The surface this nanobody covers on its target, a winged helix-turn-helix transcriptional regulator from an unclassified Streptomyces, runs from a helical patch across neighboring strands to the loop between them.

Target sequence: MPEEVEEARRQMCRVLTTISGRWKMEILRLLNERTHRFGEFRHEIPQVTQHMLTKQLRELESDGLMDRTVYAEVSPRVESTLTDKARSP

Starting nanobody: QVQLQESGGGLVQPGGSLRLSCAASGSDSPVLGAGWYRQVPGKERELVATIFGDGSTKFADSARGRFTISRGNAKNTVYLQMNNLKPEDTAVYYCWSISDGQGGEPTWGQGTQVTVSS

Modelled complex:
Amino acid sequence: MPEEVEEARRQMCRVLTTISGRWKMEILRLLNERTHRFGEFRHEIPQVTQHMLTKQLRELESDGLMDRTVYAEVSPRVESTLTDKARSP
Amino acid sequence: QVQLQESGGGLVQPGGSLRLSCAASGSDSPVLGAGWYRQVPGKERELVATIFGDGSTKFADSARGRFTISRGNAKNTVYLQMNNLKPEDTAVYYCWSISDGQGGEPTWGQGTQVTVSS
């Protein structure tokens, strides 16, 4: 039936999305240890390009799993931090 | 690749007003934050005002209540409105901006001189 086919399709999409999200999983793992700046991610994941890392960080922020915070009191900088949503079991 | 062009500085009498502008070019990436520092020769730069990506603002104590910071409708220009200027506001004013596409690194303007003198 159509509903069974649609559910199987959705399950395959979820699997493919999970596999393609390996960069996101590594970023989240690093953030679970501590707050990171962009250059620190580049150091920990040297194979990721600046464009790809930017894309992954935007998507994590859009999904509510990460915040990017601007600090300017000492010098302008951005720090990335897990959200409470990302820490919940 | 992002370049910042400052304008609006000049000589003004105490109690006067100036509006500084900081125009960004070379990128369409969202601005995560922007703001202004000032520097008196021989002293360290002092934070003046910050506008964040969500539109919220923060000011140094010396500027609170007299200065406002805003973005233009196209969001590629940041303004600092300075009212009730005092001689101690005399400095070179530098804008800065952090865009999404620059990896969290700030870009700085060249500075614009503001002189408040009778």
């Amino acid at each position: 039936m159509p509903e069974e086919v649609e559910e199987a399709r959705r399950q395959m999409c979820r699997v493919l999305t999970t596999i393609s999200g390996r960069w996101k999983m590594e970023i989240l793992r690093l953030l679970n240890e501590r707050t990171h700046r962009f250059g620190e991610f580049r150091h920990e994941i040297p194979q990721v390009t600046q464009h790809m890392l930017t894309k992954q960080l935007r998507e994590l922020e859009s999904d509510g799993l990460m915040d990017r915070t601007v600090y300017a009191e000492v010098s302008p900088r951005v720090e990335s931090t897990l959200t409470d949503k990302a820490r919940s079991p | 690749q992002v370049q910042l062009q400052e304008s609006g500085g000049g000589l003004v009498q105490p109690g006067g007003s100036l509006r500084l502008s900081c125009a960004a070019s070379g990128s369409d990436s969202p601005v995560l934050g922007a703001g202004w520092y000032r520097q008196v020769p021989g002293k360290e730069r002092e934070l003046v005002a910050t506008i964040f990506g969500d539109g919220s603002t923060k000011f140094a104590d010396s500027a609170r209540g007299r200065f406002t910071i805003s973005r233009g409708n196209a969001k590629n220009t940041v303004y600092l409105q300075m009212n009730n200027l005092k001689p101690e506001d005399t400095a070179v004013y530098y804008c800065w901006s952090i865009s999404d596409g620059q990896g969290g690194e700030p870009t700085w303007g060249q500075g614009t001189q503001v002189t408040v003198s009778s």

Both the structures and the binding outcomes drawn from them are computed, not measured. Numbering is sequential along each chain and follows no antibody scheme. Each candidate edits the template, the best binder so far.

Aspartate 100 in CDR3 rests against target Thr54 and forms salt bridges with Arg58 and Arg68. Does changing aspartate 100 to tryptophan give tighter binding than the template?

No; predicted binding is weaker. The candidate has no reliable pose, but a bulky, neutral ring cannot replace those salt bridges.

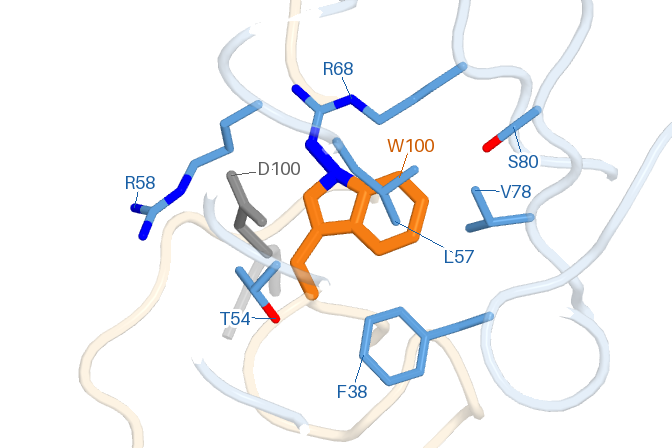
Aspartate 100 to tryptophan, with the old side chain gray, the new one orange, and target residues including Arg58 and Arg68 blue. Dashes in these pictures mark polar contacts in a single prediction; some don't hold up in repeat predictions, and the text doesn't count them.

Glycine 103 in CDR3 grazes target Phe38 and Gln50. Would glycine 103 to arginine be worth keeping?

No, modelled binding declines. The new contacts are uncertain; a long, charged side chain may fit poorly against these helices.

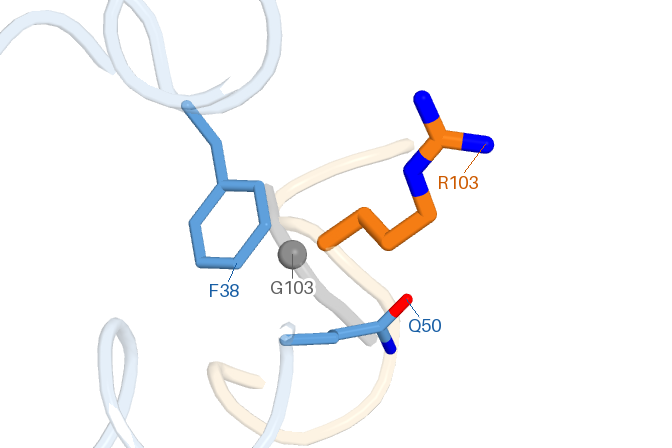
Glycine 103 to arginine, beside target Phe38 and Gln50.

Leucine 32 in CDR1 lies against target Arg68 and Val78, while threonine 50 in CDR2 brushes target Ala72. Can I order leucine 32 to phenylalanine with threonine 50 to glutamate without losing binding?

No, binding is predicted to drop. No dependable pose emerges, and the larger ring, the added charge or both could be responsible.

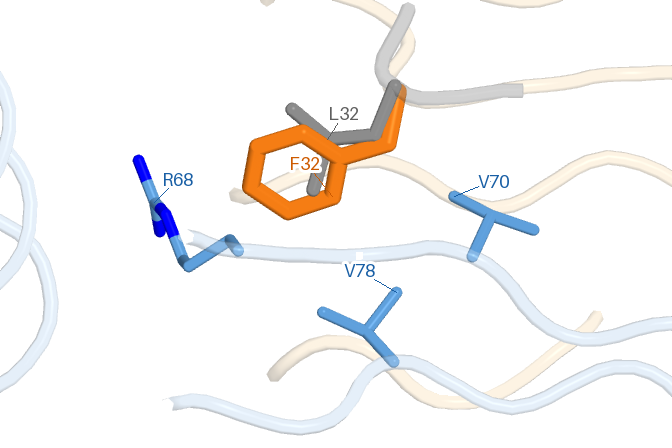
Leucine 32 to phenylalanine, near target Arg68, Val70 and Val78.

At that same contact with target Arg68 and Val78, does leucine 32 to methionine tighten binding?

No, computed binding is essentially unchanged, so leucine stays. Methionine cannot be placed with confidence, though its similar size and hydrophobicity may let it stand in.

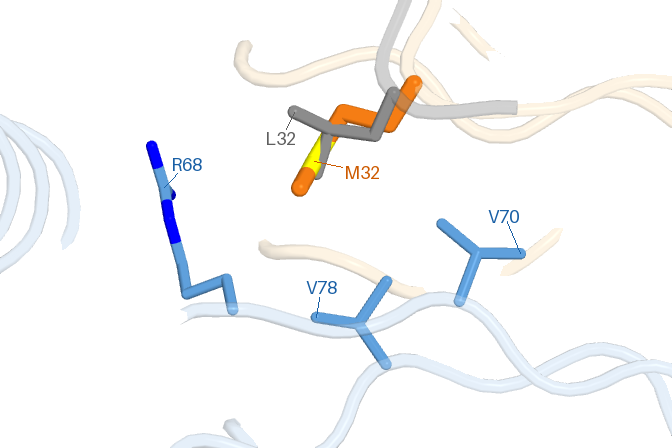
Leucine 32 to methionine, near target Arg68, Val70 and Val78.

In CDR3, isoleucine 98 sits against target Pro76, Arg77 and Val78, and glycine 104 just reaches that valine. Would isoleucine 98 to leucine with glycine 104 to arginine be worth adopting?

No, predicted binding declines. The pose is unresolved. Altered branching might spoil the packing, or target Arg68 might repel the new arginine.

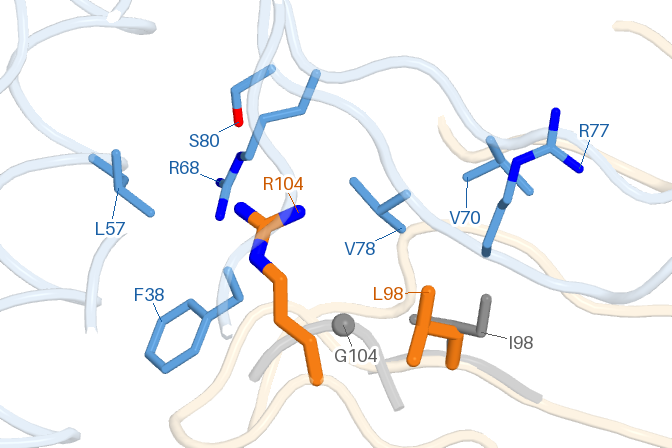
Isoleucine 98 to leucine and glycine 104 to arginine, overlaid on the template's pose near target Phe38, Arg68 and Val78.

Binder Leu32 and Ile98 both contact target Val78. Can I safely order leucine 32 to histidine with isoleucine 98 to arginine?

No, binding is expected to fall. There is no trustworthy pose, but polar replacements plausibly suit this hydrophobic patch poorly. Neither edit can be blamed alone.

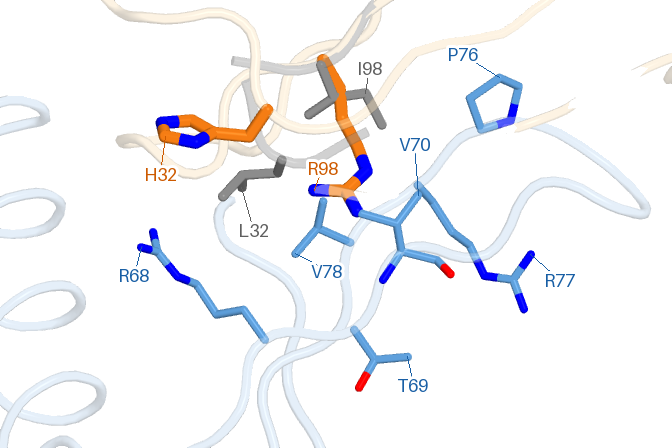
Leucine 32 to histidine and isoleucine 98 to arginine, overlaid on the template's pose near target Arg68, Pro76 and Val78.

Binder Asp100 pairs with target Arg58 and Arg68. Does the aspartate 100 to alanine candidate bind more tightly?

No; modelled binding is weaker, and its geometry is uncertain. Since small alanine and large tryptophan both lose ground, the missing carboxylate is the likely common cause.

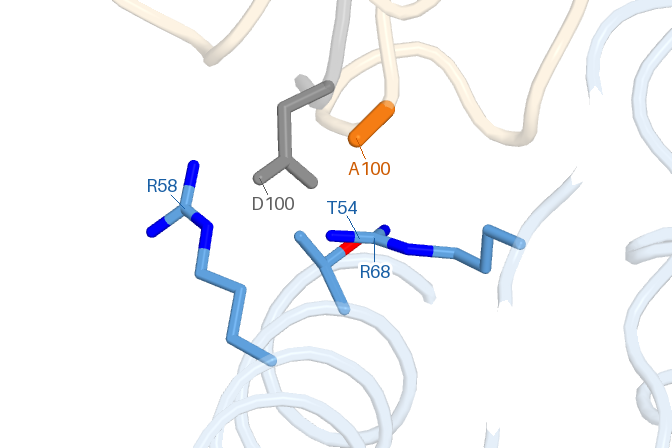
Aspartate 100 to alanine, overlaid on the template's pose near target Thr54, Arg58 and Arg68.

Binder Gly103 offers target Phe38 and Gln50 little contact. Would glycine 103 to isoleucine be worth keeping?

No, computed binding declines. No clear pose results, but hydrophobic isoleucine and charged arginine share bulk, which suggests limited room.

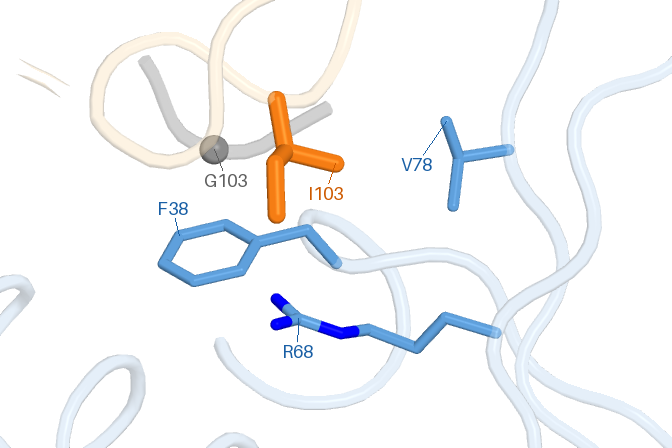
Glycine 103 to isoleucine, with target Phe38, Arg68 and Val78.

Glycine 33 in CDR1 skims target Val70. Can I order glycine 33 to threonine without worrying about binding?

No, predicted binding drops. Without a reliable pose, contacts cannot explain the loss.

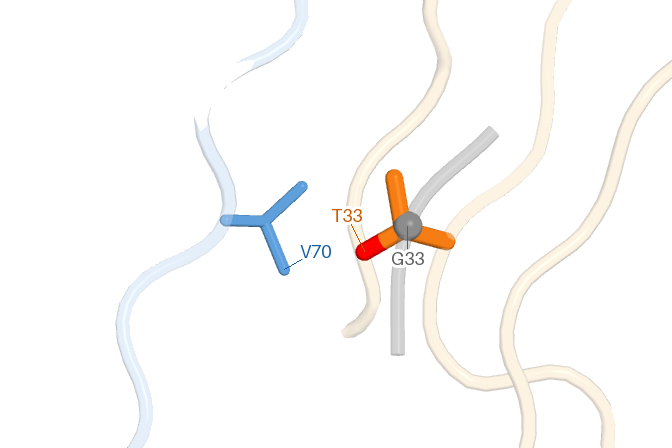
Glycine 33 to threonine, beside target Val70.

Phenylalanine 52 in CDR2 presses against Val70 on a target strand. Does phenylalanine 52 to glycine tighten binding?

Yes, it is predicted to bind far more tightly, and this candidate becomes the template. Glycine hardly reaches target Val70, so its contacts do not explain the gain. Removing the ring may let the surrounding interface settle better.

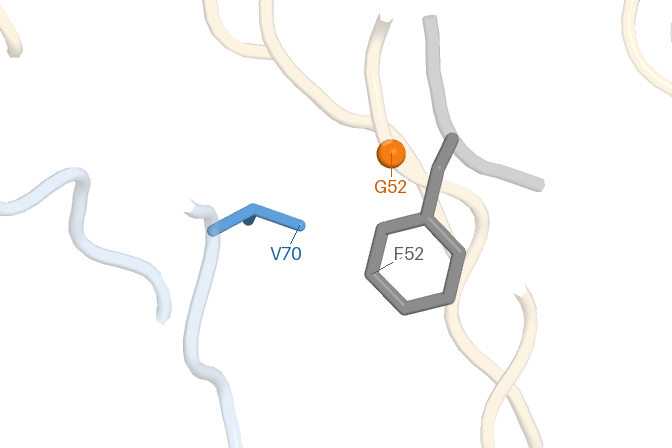
Phenylalanine 52 to glycine, beside target Val70.

Binder Gly103 still grazes target Phe38 and Gln50. Would glycine 103 to threonine be worth adopting?

No, modelled binding declines. Threonine makes only glancing contact with target Phe38, Gly39 and Gln50, apparently adding branched bulk without useful packing.

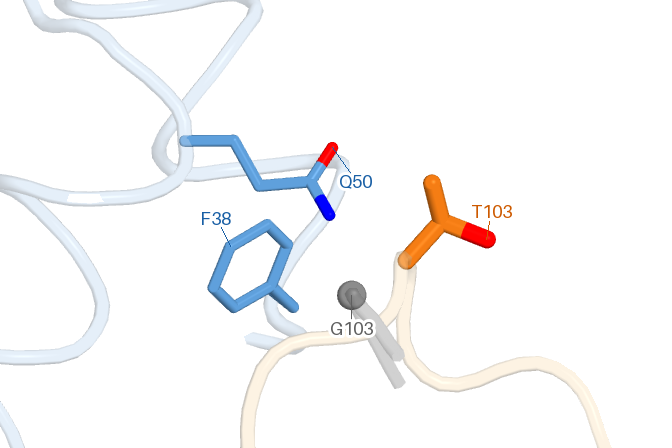
Glycine 103 to threonine, beside target Phe38 and Gln50.

Lysine 58 in CDR2, initially salt-bridged to target Glu73, now only brushes it and target Val70 and Tyr71. Tryptophan 96 in CDR3 covers target Val70, Ala72 and Pro76. Can I safely order lysine 58 to isoleucine with tryptophan 96 to tyrosine?

No, predicted binding drops sharply, and the pose is uncertain. A smaller ring may cover this nonpolar patch less well, though the lysine edit could also contribute.

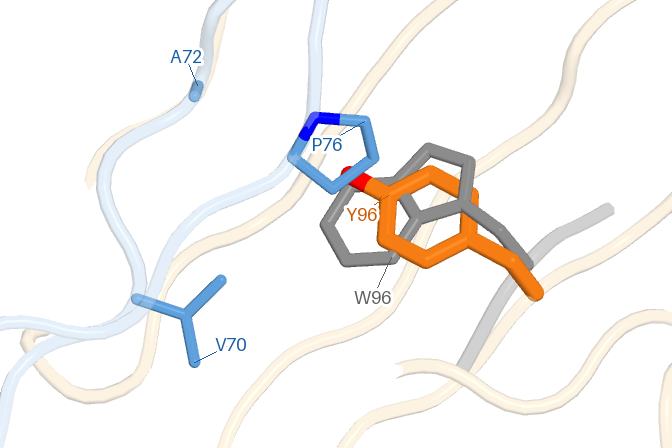
Tryptophan 96 to tyrosine, with target Val70, Ala72 and Pro76.

Serine 29 in CDR1 lightly touches target Arg58, and binder Gly104 now skims target Phe38. Does serine 29 to glycine with glycine 104 to glutamate tighten binding?

Yes, computed binding is tighter, and both edits join the template. Binder Gly29 still only grazes target Arg58, whereas binder Glu104 lies against target Phe38 and Val78 and forms a salt bridge with Arg68. That pairing plausibly helps, but neither edit is tested alone.

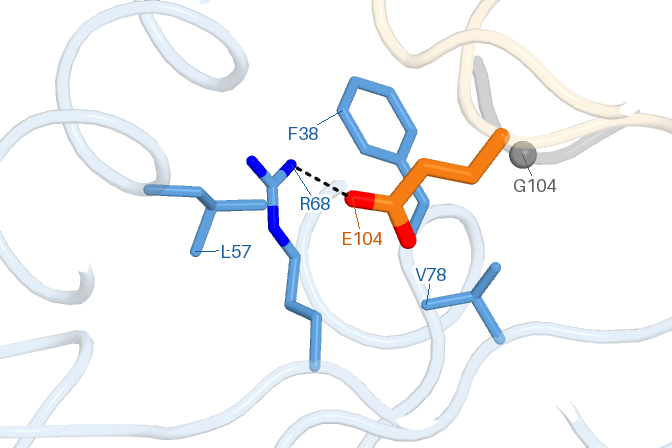
Glycine 104 to glutamate, with target Phe38, Leu57, Arg68 and Val78.

Next door, binder Gly103 remains in faint contact with target Phe38 and Gln50. Would glycine 103 to alanine be worth keeping?

Yes, predicted binding improves, and alanine enters the template. It nestles against both target residues, suggesting that a methyl group fills a space too tight for arginine, isoleucine or threonine, although those were tried on earlier templates.

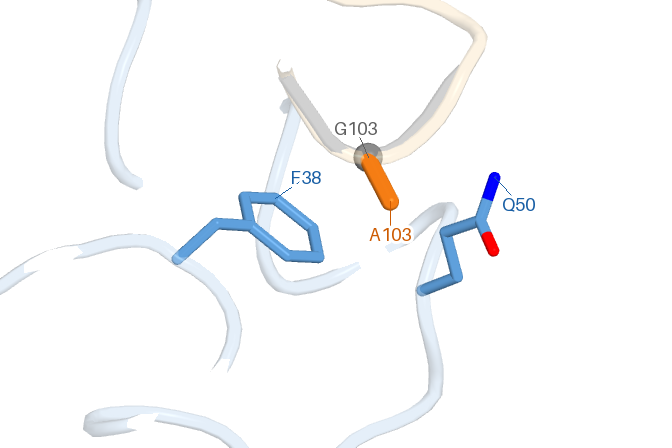
Glycine 103 to alanine, beside target Phe38 and Gln50.

Binder Leu32 still leans on target Arg68 and Val78. Can I order leucine 32 to proline without losing binding?

No, binding is expected to fall steeply. Its placement is unclear, but proline lacks the reach of leucine or methionine and may distort CDR1.

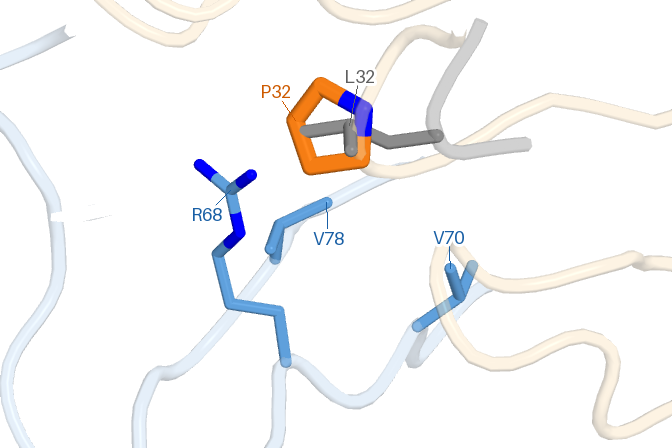
Leucine 32 to proline, near target Arg68, Val70 and Val78.

With binder Leu32 on target Arg68 and Val78, and binder Ala103 on target Phe38 and Gln50, does leucine 32 to glutamine plus alanine 103 to valine tighten binding?

No; modelled binding is far weaker, with no dependable pose. Glutamine makes a hydrophobic contact polar and valine adds branching where room seems scarce; either could hurt.

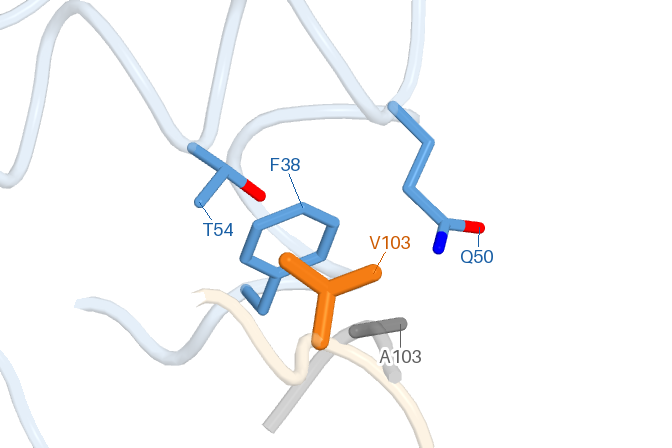
Alanine 103 to valine, overlaid on the template's pose near target Phe38, Gln50 and Thr54.

Proline 106 in CDR3 rests on Pro76 in the target's loop. Would proline 106 to glycine be worth adopting?

No, predicted binding declines greatly. The new contacts are unknown, but losing the ring probably removes packing and loosens CDR3.

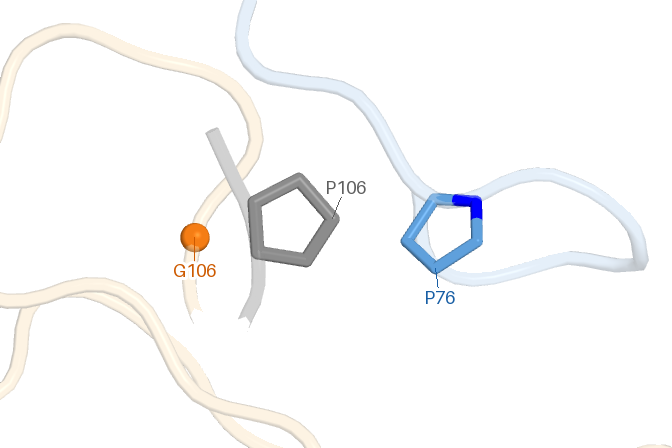
Proline 106 to glycine, beside target Pro76.

The best design overall carries serine 29 to glycine, phenylalanine 52 to glycine, glycine 103 to alanine and glycine 104 to glutamate. It is predicted to bind far better than the starting nanobody, with moderate confidence in the modelled interface.

Final nanobody: QVQLQESGGGLVQPGGSLRLSCAASGSDGPVLGAGWYRQVPGKERELVATIGGDGSTKFADSARGRFTISRGNAKNTVYLQMNNLKPEDTAVYYCWSISDGQAEEPTWGQGTQVTVSS

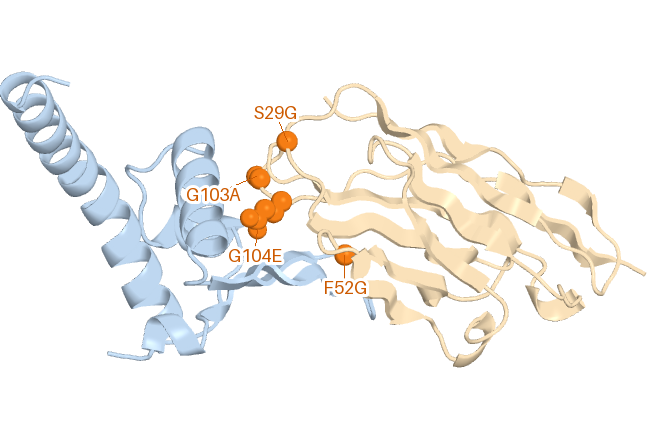
The final complex, with the target pale blue, the binder pale orange and side chains that differ from the start as orange spheres.

Against this target, the predictions favor hydrophobic cover over the strands and loop: binder Leu32 and Ile98 around target Val78, and binder Trp96 and Pro106 around target Pro76. The unedited framework adds Leu47 against target Ala72, Trp108 against target Pro76, and hydrogen bonds from Tyr37 to the target backbone at Ala72 and Val74.

They also favor acidic side chains facing the target's arginines, with binder Asp100 pairing with Arg58 and Arg68, and binder Glu104 with Arg68. Elsewhere small residues fare best: glycine at binder position 52, and alanine at 103 against target Phe38 and Gln50. In the binder, the predictions argue against neutralizing Asp100, removing the Pro106 ring, placing threonine at 33 or proline at 32, and going larger than alanine at 103. Paired edits suggest, less firmly, keeping Trp96 and avoiding polar side chains at 32 and 98.